Minibinder edits against a Myxococcota acyl carrier protein

The binder covers a mostly helical surface of an acyl carrier protein from Myxococcota, where leucines and serines lie among aspartates and glutamates, along with part of the adjoining loops. It is a 94-residue minibinder that meets this surface with helices 2, 3 and 5.

Target sequence: MSDAPNRDRVVAMVAKILKLEAEKINGSDRLREDLGMDSLASLELLSCISDELDVDIELDEAMELVTIDDACAFVDRVSSEQRGA

Starting binder sequence: SLDRVFRELERVAGRFRFTERQRRQARLALRVLRDAWERRGPRAFLRRFAEDVAGLDAADVRRRAEEYDEQGDTETALRLFRRYAVIALVELAQ

Backbone model:
């Protein structure tokens, strides 16, 4: 499954949650250290991803994501596993 | 007790004028918080969340969520409801 549509979705979710401009978010940006994502924001992101993809995701999985690219890869894996099941 | 806190949180969530999507997000947030607590325990929960809500008062956060809900800004109300839920659980863990 292509990851291009999921990247735009992930960046939009993060931008909305953190009140950042989506255009200024880069794939190499670290969620916590560069973008300021805390555990509450991680909960919001997880909830949005879970709702949009209709999947069960644990908070520990969301907390292990380091960069925007990591988040995109995670969403791609979960989406692929859901459709391939 | 953990069960009592989550039952109260569900009841509180039901008072907001959330859309169907927002209600799903509220329920998912509560389920995720419960799973995190049950898998790792209250000490790990505190380590993860206590700083995020330090200095916040549960009643004030809930009141503000209700004010945004009355104004029709249910997205901000949902964001504050999640914060309220975390505060309640941090207080239980302490």
């Amino acid at each position: 499954m292509s990851d291009a549509p999921n990247r735009d979705r992930v960046v939009a979710m993060v931008a909305k949650i953190l009140k950042l401009e989506a255009e200024k978010i880069n794939g190499s940006d670290r969620l916590r250290e560069d973008l300021g994502m805390d555990s509450l924001a991680s909960l919001e992101l997880l909830s949005c991803i879970s709702d949009e993809l209709d999947v069960d995701i644990e908070l520990d999985e969301a907390m292990e994501l380091v960069t925007i690219d990591d988040a995109c890869a995670f969403v791609d894996r979960v989406s692929s596993e859901q459709r391939g099941a | 007790s953990l069960d009592r806190v989550f039952r109260e949180l569900e009841r509180v969530a039901g008072r907001f004028r959330f859309t169907e999507r927002q209600r799903r997000q509220a329920r998912l947030a509560l389920r995720v918080l419960r799973d995190a607590w049950e898998r790792r325990g209250p000490r790990a929960f505190l380590r993860r969340f206590a700083e995020d809500v330090a200095g916040l008062d549960a009643a004030d956060v809930r009141r503000r969520a209700e004010e945004y809900d009355e104004q029709g800004d249910t997205e901000t109300a949902l964001r504050l409801f999640r914060r309220y839920a975390v505060i309640a659980l941090v207080e239980l863990a302490q």

Every structure and effect described here comes from a computed prediction of the interface, not from measurement.

1. Changing V to Q at position 32 and A to F at position 36, both in binder helix 2, raises predicted affinity. V32 touches target L43, L46 and L59, whereas Q32 keeps L46 and hydrogen bonds to target S47 and S50. F36 retains the alanine's contact with target L59 and extends to D60. Either edit could contribute, and both pass into the running best.

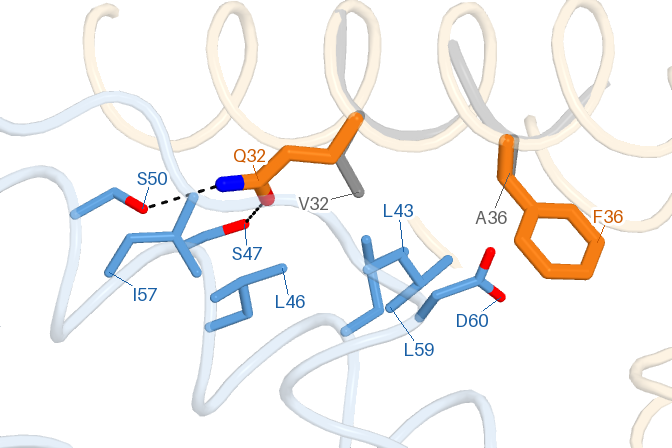
V to Q at 32 and A to F at 36 near target L46, S47, S50, L59 and D60, with old side chains gray, new ones orange and target residues blue. These views use one predicted model apiece and draw its polar contacts as dashes; the text follows the consensus of the predictions, so the two can differ.

2. With R to Q at position 24, in helix 2, the variant ranks worse. The arginine forms a salt bridge with target D51, which the shorter, neutral glutamine only grazes. Losing the charge pair is the likely cost.

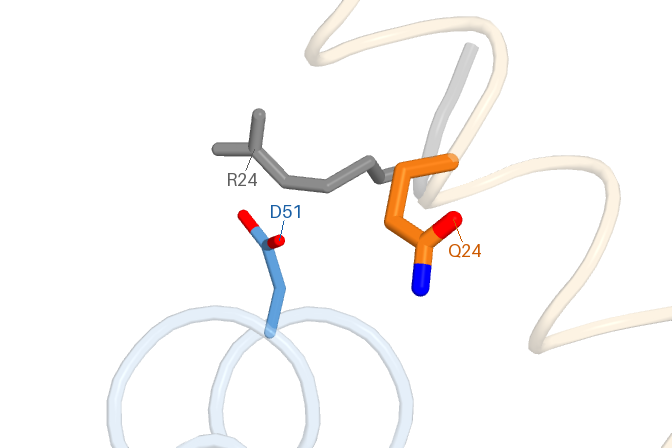
R to Q at 24, beside target D51.

3. D to A at position 52, in helix 3, leaves predicted affinity about level. The aspartate hydrogen bonds to the backbone of target S39 and L40 but sits near the like charge of target D38. Alanine touches only L40, so lost bonds and relieved repulsion may cancel. The running best keeps D52.

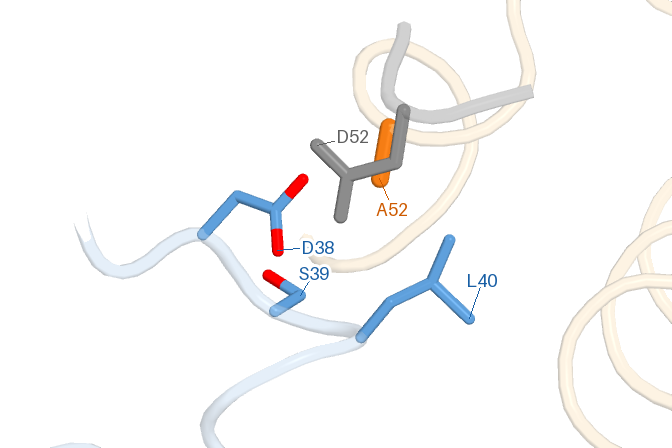
D to A at 52, with target D38, S39 and L40.

4. Predicted affinity falls with V to Y at position 53, in helix 3. Valine brushes target L40, and the bulkier tyrosine finds no lasting partner. Such marginal contacts do not explain the drop.

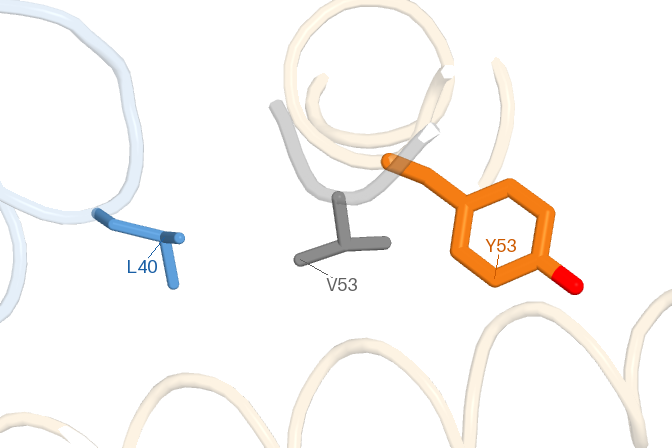
V to Y at 53, near target L40.

5. R to H at position 79, in helix 5, ranks worse. A salt bridge with target E44 dwindles to a glancing contact, probably because histidine is shorter and mostly uncharged at neutral pH.

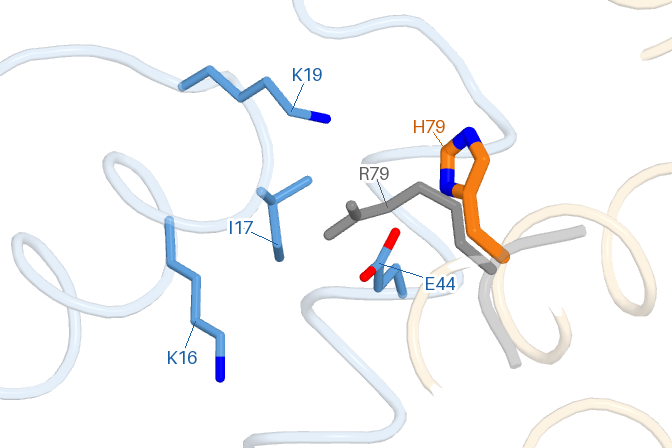
R to H at 79, with target K16, I17, K19 and E44.

6. Changing Q to T at position 32 lowers predicted affinity. Threonine rests against target L43 and L59, without the glutamine's hydrogen bonds to target S47 and S50. Although polar, it seems too short to reach those partners. Binder Q25, R40 and F49 also lose contacts.

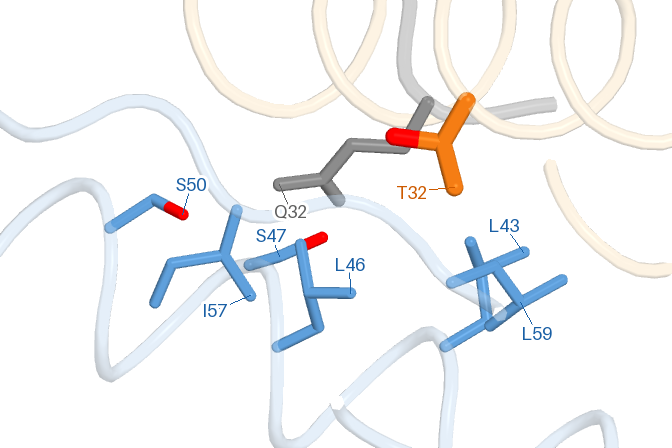
Q to T at 32, among target L43, L46, S47, S50 and L59.

7. The variant with F to R at position 49, in helix 3, ranks far worse. The phenylalanine lies against target S39, L59 and M63, a largely nonpolar patch where burying a charge is probably costly. The variant cannot be placed reliably on the target, so the arginine's contacts are unknown.

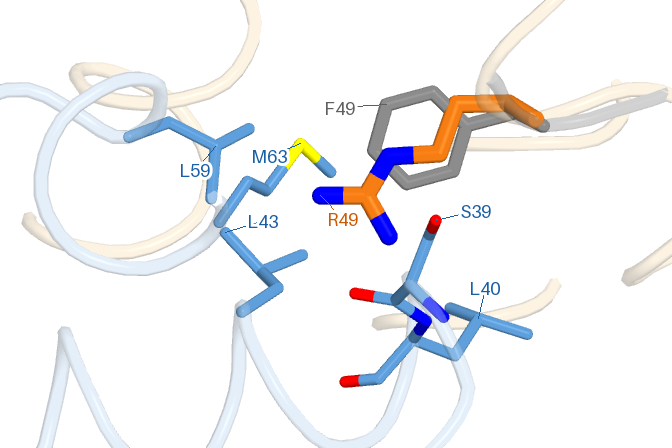
F to R at 49, overlaid on the earlier design's pose, with target S39, L40, L43, L59 and M63.

8. Predicted affinity rises with D to R at position 35, in helix 2. The aspartate has no stable contact, while arginine forms salt bridges with D56 and E58 in a target loop. A long, positive side chain plausibly suits this acidic stretch. Binder Q25 also gains contact with target C48, and R35 joins the running best.

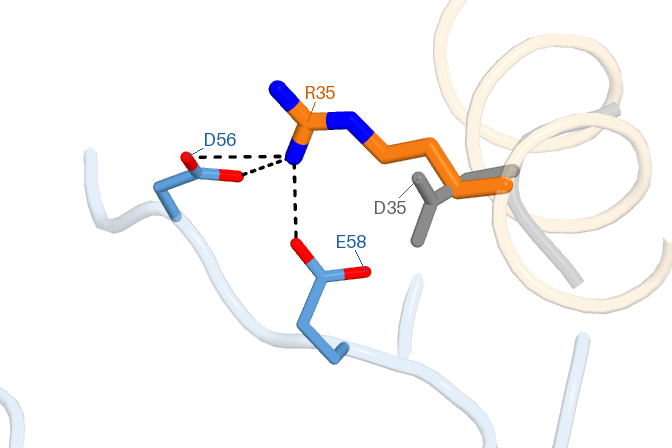
D to R at 35, with target D56 and E58.

9. Together, R to H at position 24 and R to H at position 35 rank worse. H24 still touches target D51 and H35 hydrogen bonds to target E58, but the salt bridges at both positions disappear. Lost charge is the likely cause, though each edit's share is unknown.

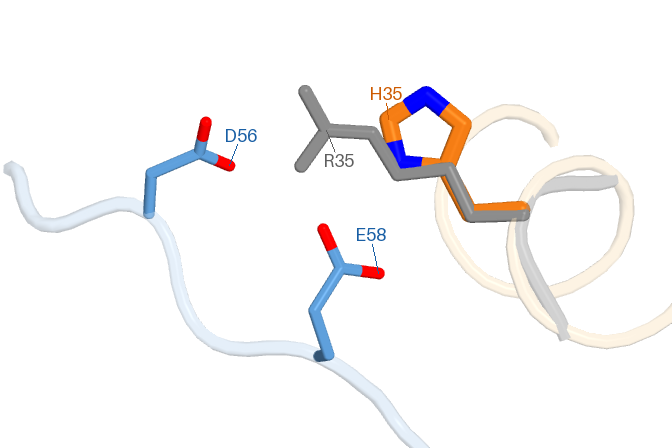
R to H at 35, with target D56 and E58.

10. L to A at position 28, in helix 2, ranks better. Leucine leans on target S50 and D51, whereas alanine meets target S47. One turn away, binder Q32 trades its hydrogen bond to S50 for bonds to the backbone of target L46 and S47. The smaller side chain may let the helix settle closer, and A28 enters the running best.

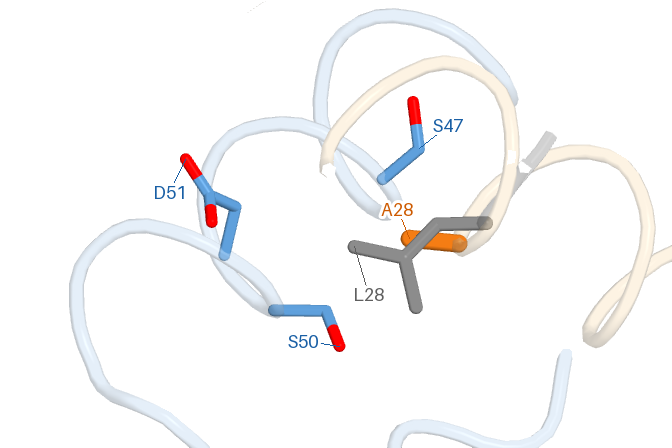
L to A at 28, beside target S47, S50 and D51.

11. With Q to V at position 32, restoring the starting residue, predicted affinity falls. Glutamine hydrogen bonds to the backbone of target L46, S47 and I57, while valine offers only nonpolar contact with target L43 and L59. Since binder F36 stays in place, this variant shows that Q32 matters in its own right, probably through those bonds.

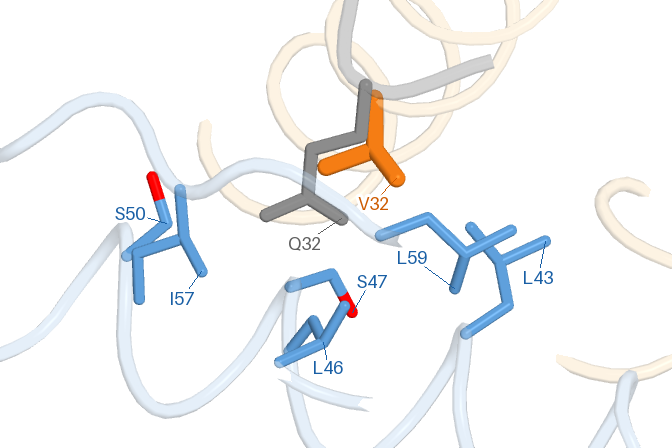
Q to V at 32, among target L43, L46, S47, I57 and L59.

12. Combining Q to E at position 25, in helix 2, with Q to V at position 32 ranks far worse. Valine again gives up the backbone hydrogen bonds. E25 loses contact with target C48 and places a negative charge beside target D51. The drop exceeds that for valine alone, which suggests added harm from this repulsion.

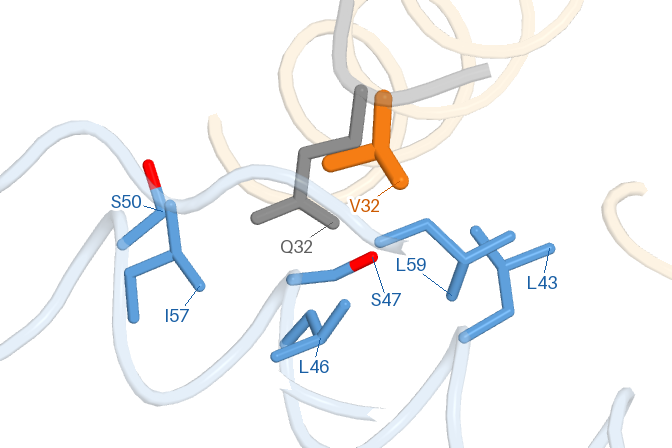
Q to V at 32, with target L43, L46 and L59.

13. L to I at position 33, in helix 2, makes little difference to the ranking. Both isomers touch target L43 and appear to serve about equally, although binder R82 loses its own contact with that leucine. The running best retains L33.

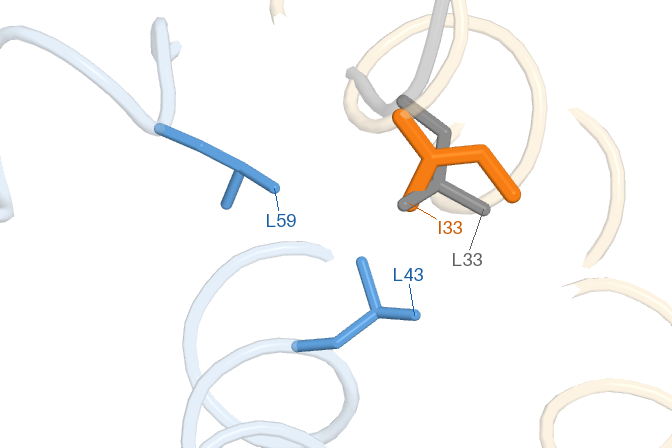
L to I at 33, near target L43 and L59.

14. With Q to N at position 25 and Q to E at position 32, predicted affinity falls steeply. The shorter N25 hardly reaches target S47 and D51. E32 hydrogen bonds to the backbone of target L59 instead of L46, S47 and I57, and binder R24 loses its salt bridge to D51. A charged glutamate cannot donate hydrogen bonds as glutamine does, which may matter here, but the two edits are not separated.

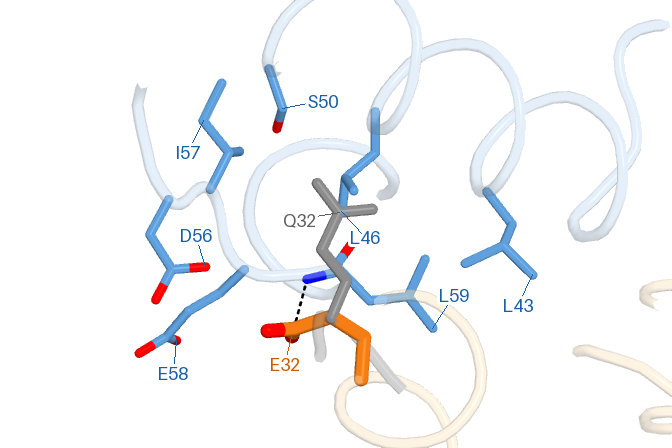
Q to E at 32, with target L46, D56, I57, E58 and L59.

15. R to I at position 24 ranks far worse. Isoleucine touches target D51 but cannot pair with its charge. Binder R21 takes up a salt bridge there, apparently without making up the loss, while binder Q25 and Q32 lose their respective contacts with target C48 and S47. As with glutamine and histidine, the result points to a preference for arginine at 24.

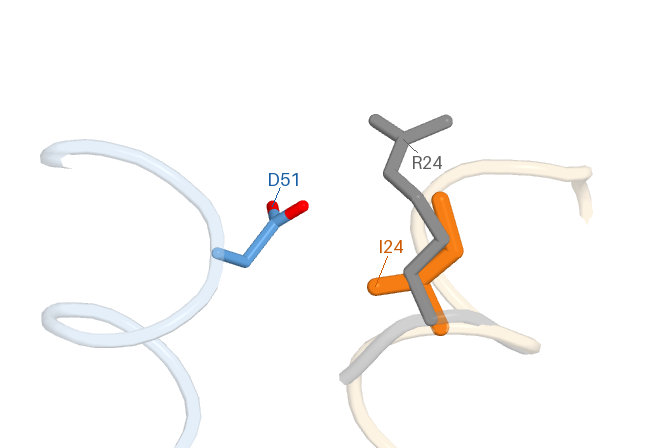
R to I at 24, beside target D51.

16. Changing A to R at position 28 sharply lowers predicted affinity. Arginine leaves target S47 for S50, forms salt bridges with target D54 and D56, and hydrogen bonds to the backbone of target V55. Meanwhile binder Q32 loses its bond to the target L46 backbone, and binder R24 and Q25 lose some packing. The added bulk may unseat the helix, outweighing the new charge pairs.

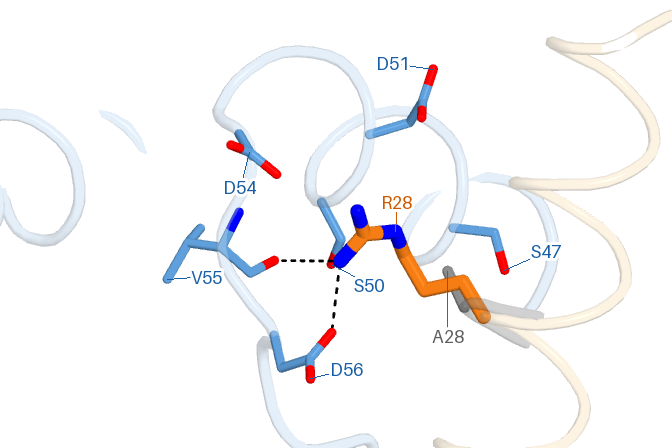
A to R at 28, with target S47, S50, D54, V55 and D56.

17. The variant with A to V at position 28 and L to M at position 33 ranks worse. V28 touches target S50 as well as S47, and M33 keeps the contact with target L43. Binder Q32 loses its bonds to the backbone of target L46 and S47. This fits a need for little bulk at 28, though a cost from methionine cannot be excluded.

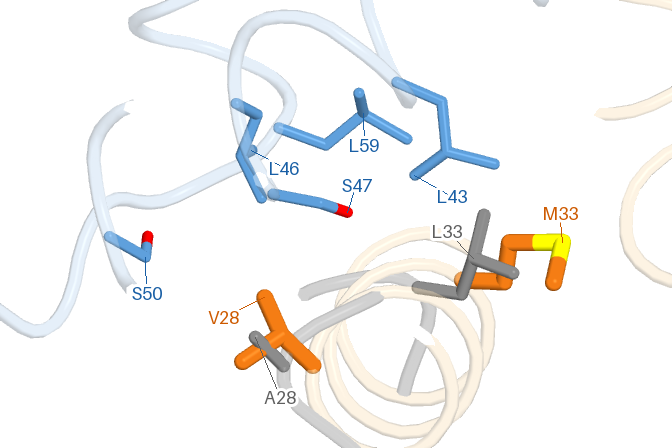
A to V at 28 and L to M at 33, with target L43, L46, S47, S50 and L59.

The best design overall is variant 10, which ranks far better than the start and has a confidently predicted interface. It carries L to A at position 28, V to Q at 32, D to R at 35 and A to F at 36, all in helix 2.

Final binder sequence: SLDRVFRELERVAGRFRFTERQRRQARAALRQLRRFWERRGPRAFLRRFAEDVAGLDAADVRRRAEEYDEQGDTETALRLFRRYAVIALVELAQ

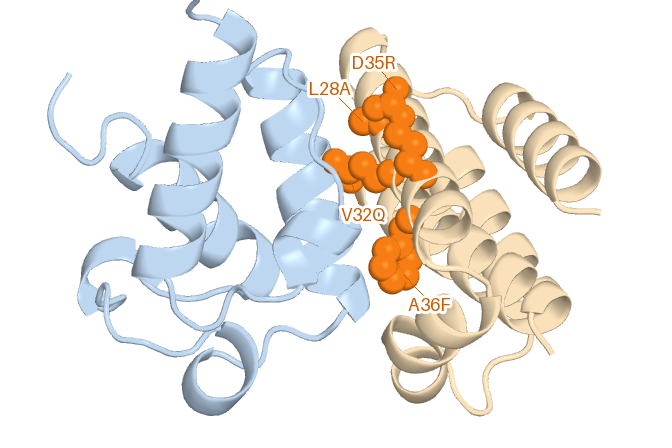
The final complex, with the target pale blue, the binder pale orange and side chains that differ from the start as orange spheres.

Against this target, the predictions favor a closely fitted helix 2. Binder position 32 does best with glutamine, whose long, neutral amide reaches the target backbone at L46, S47 and I57. Position 28 does best with alanine, which appears to leave room for those bonds. Around this center, arginines are favored at binder positions 24, 35 and 79, facing target D51, E58 and E44 respectively.

Nonpolar side chains complete the modelled interface: leucine or isoleucine at binder position 33 against target L43, phenylalanine at 49 by target S39, and phenylalanine at 36 on target L59, though that last edit is never tested alone. The predictions disfavor a positive charge at 49, an acid at 25 beside target D51, shorter side chains at 32 and neutral replacements for the favored arginines. They also disfavor bulk at 28, even when it brings new salt bridges.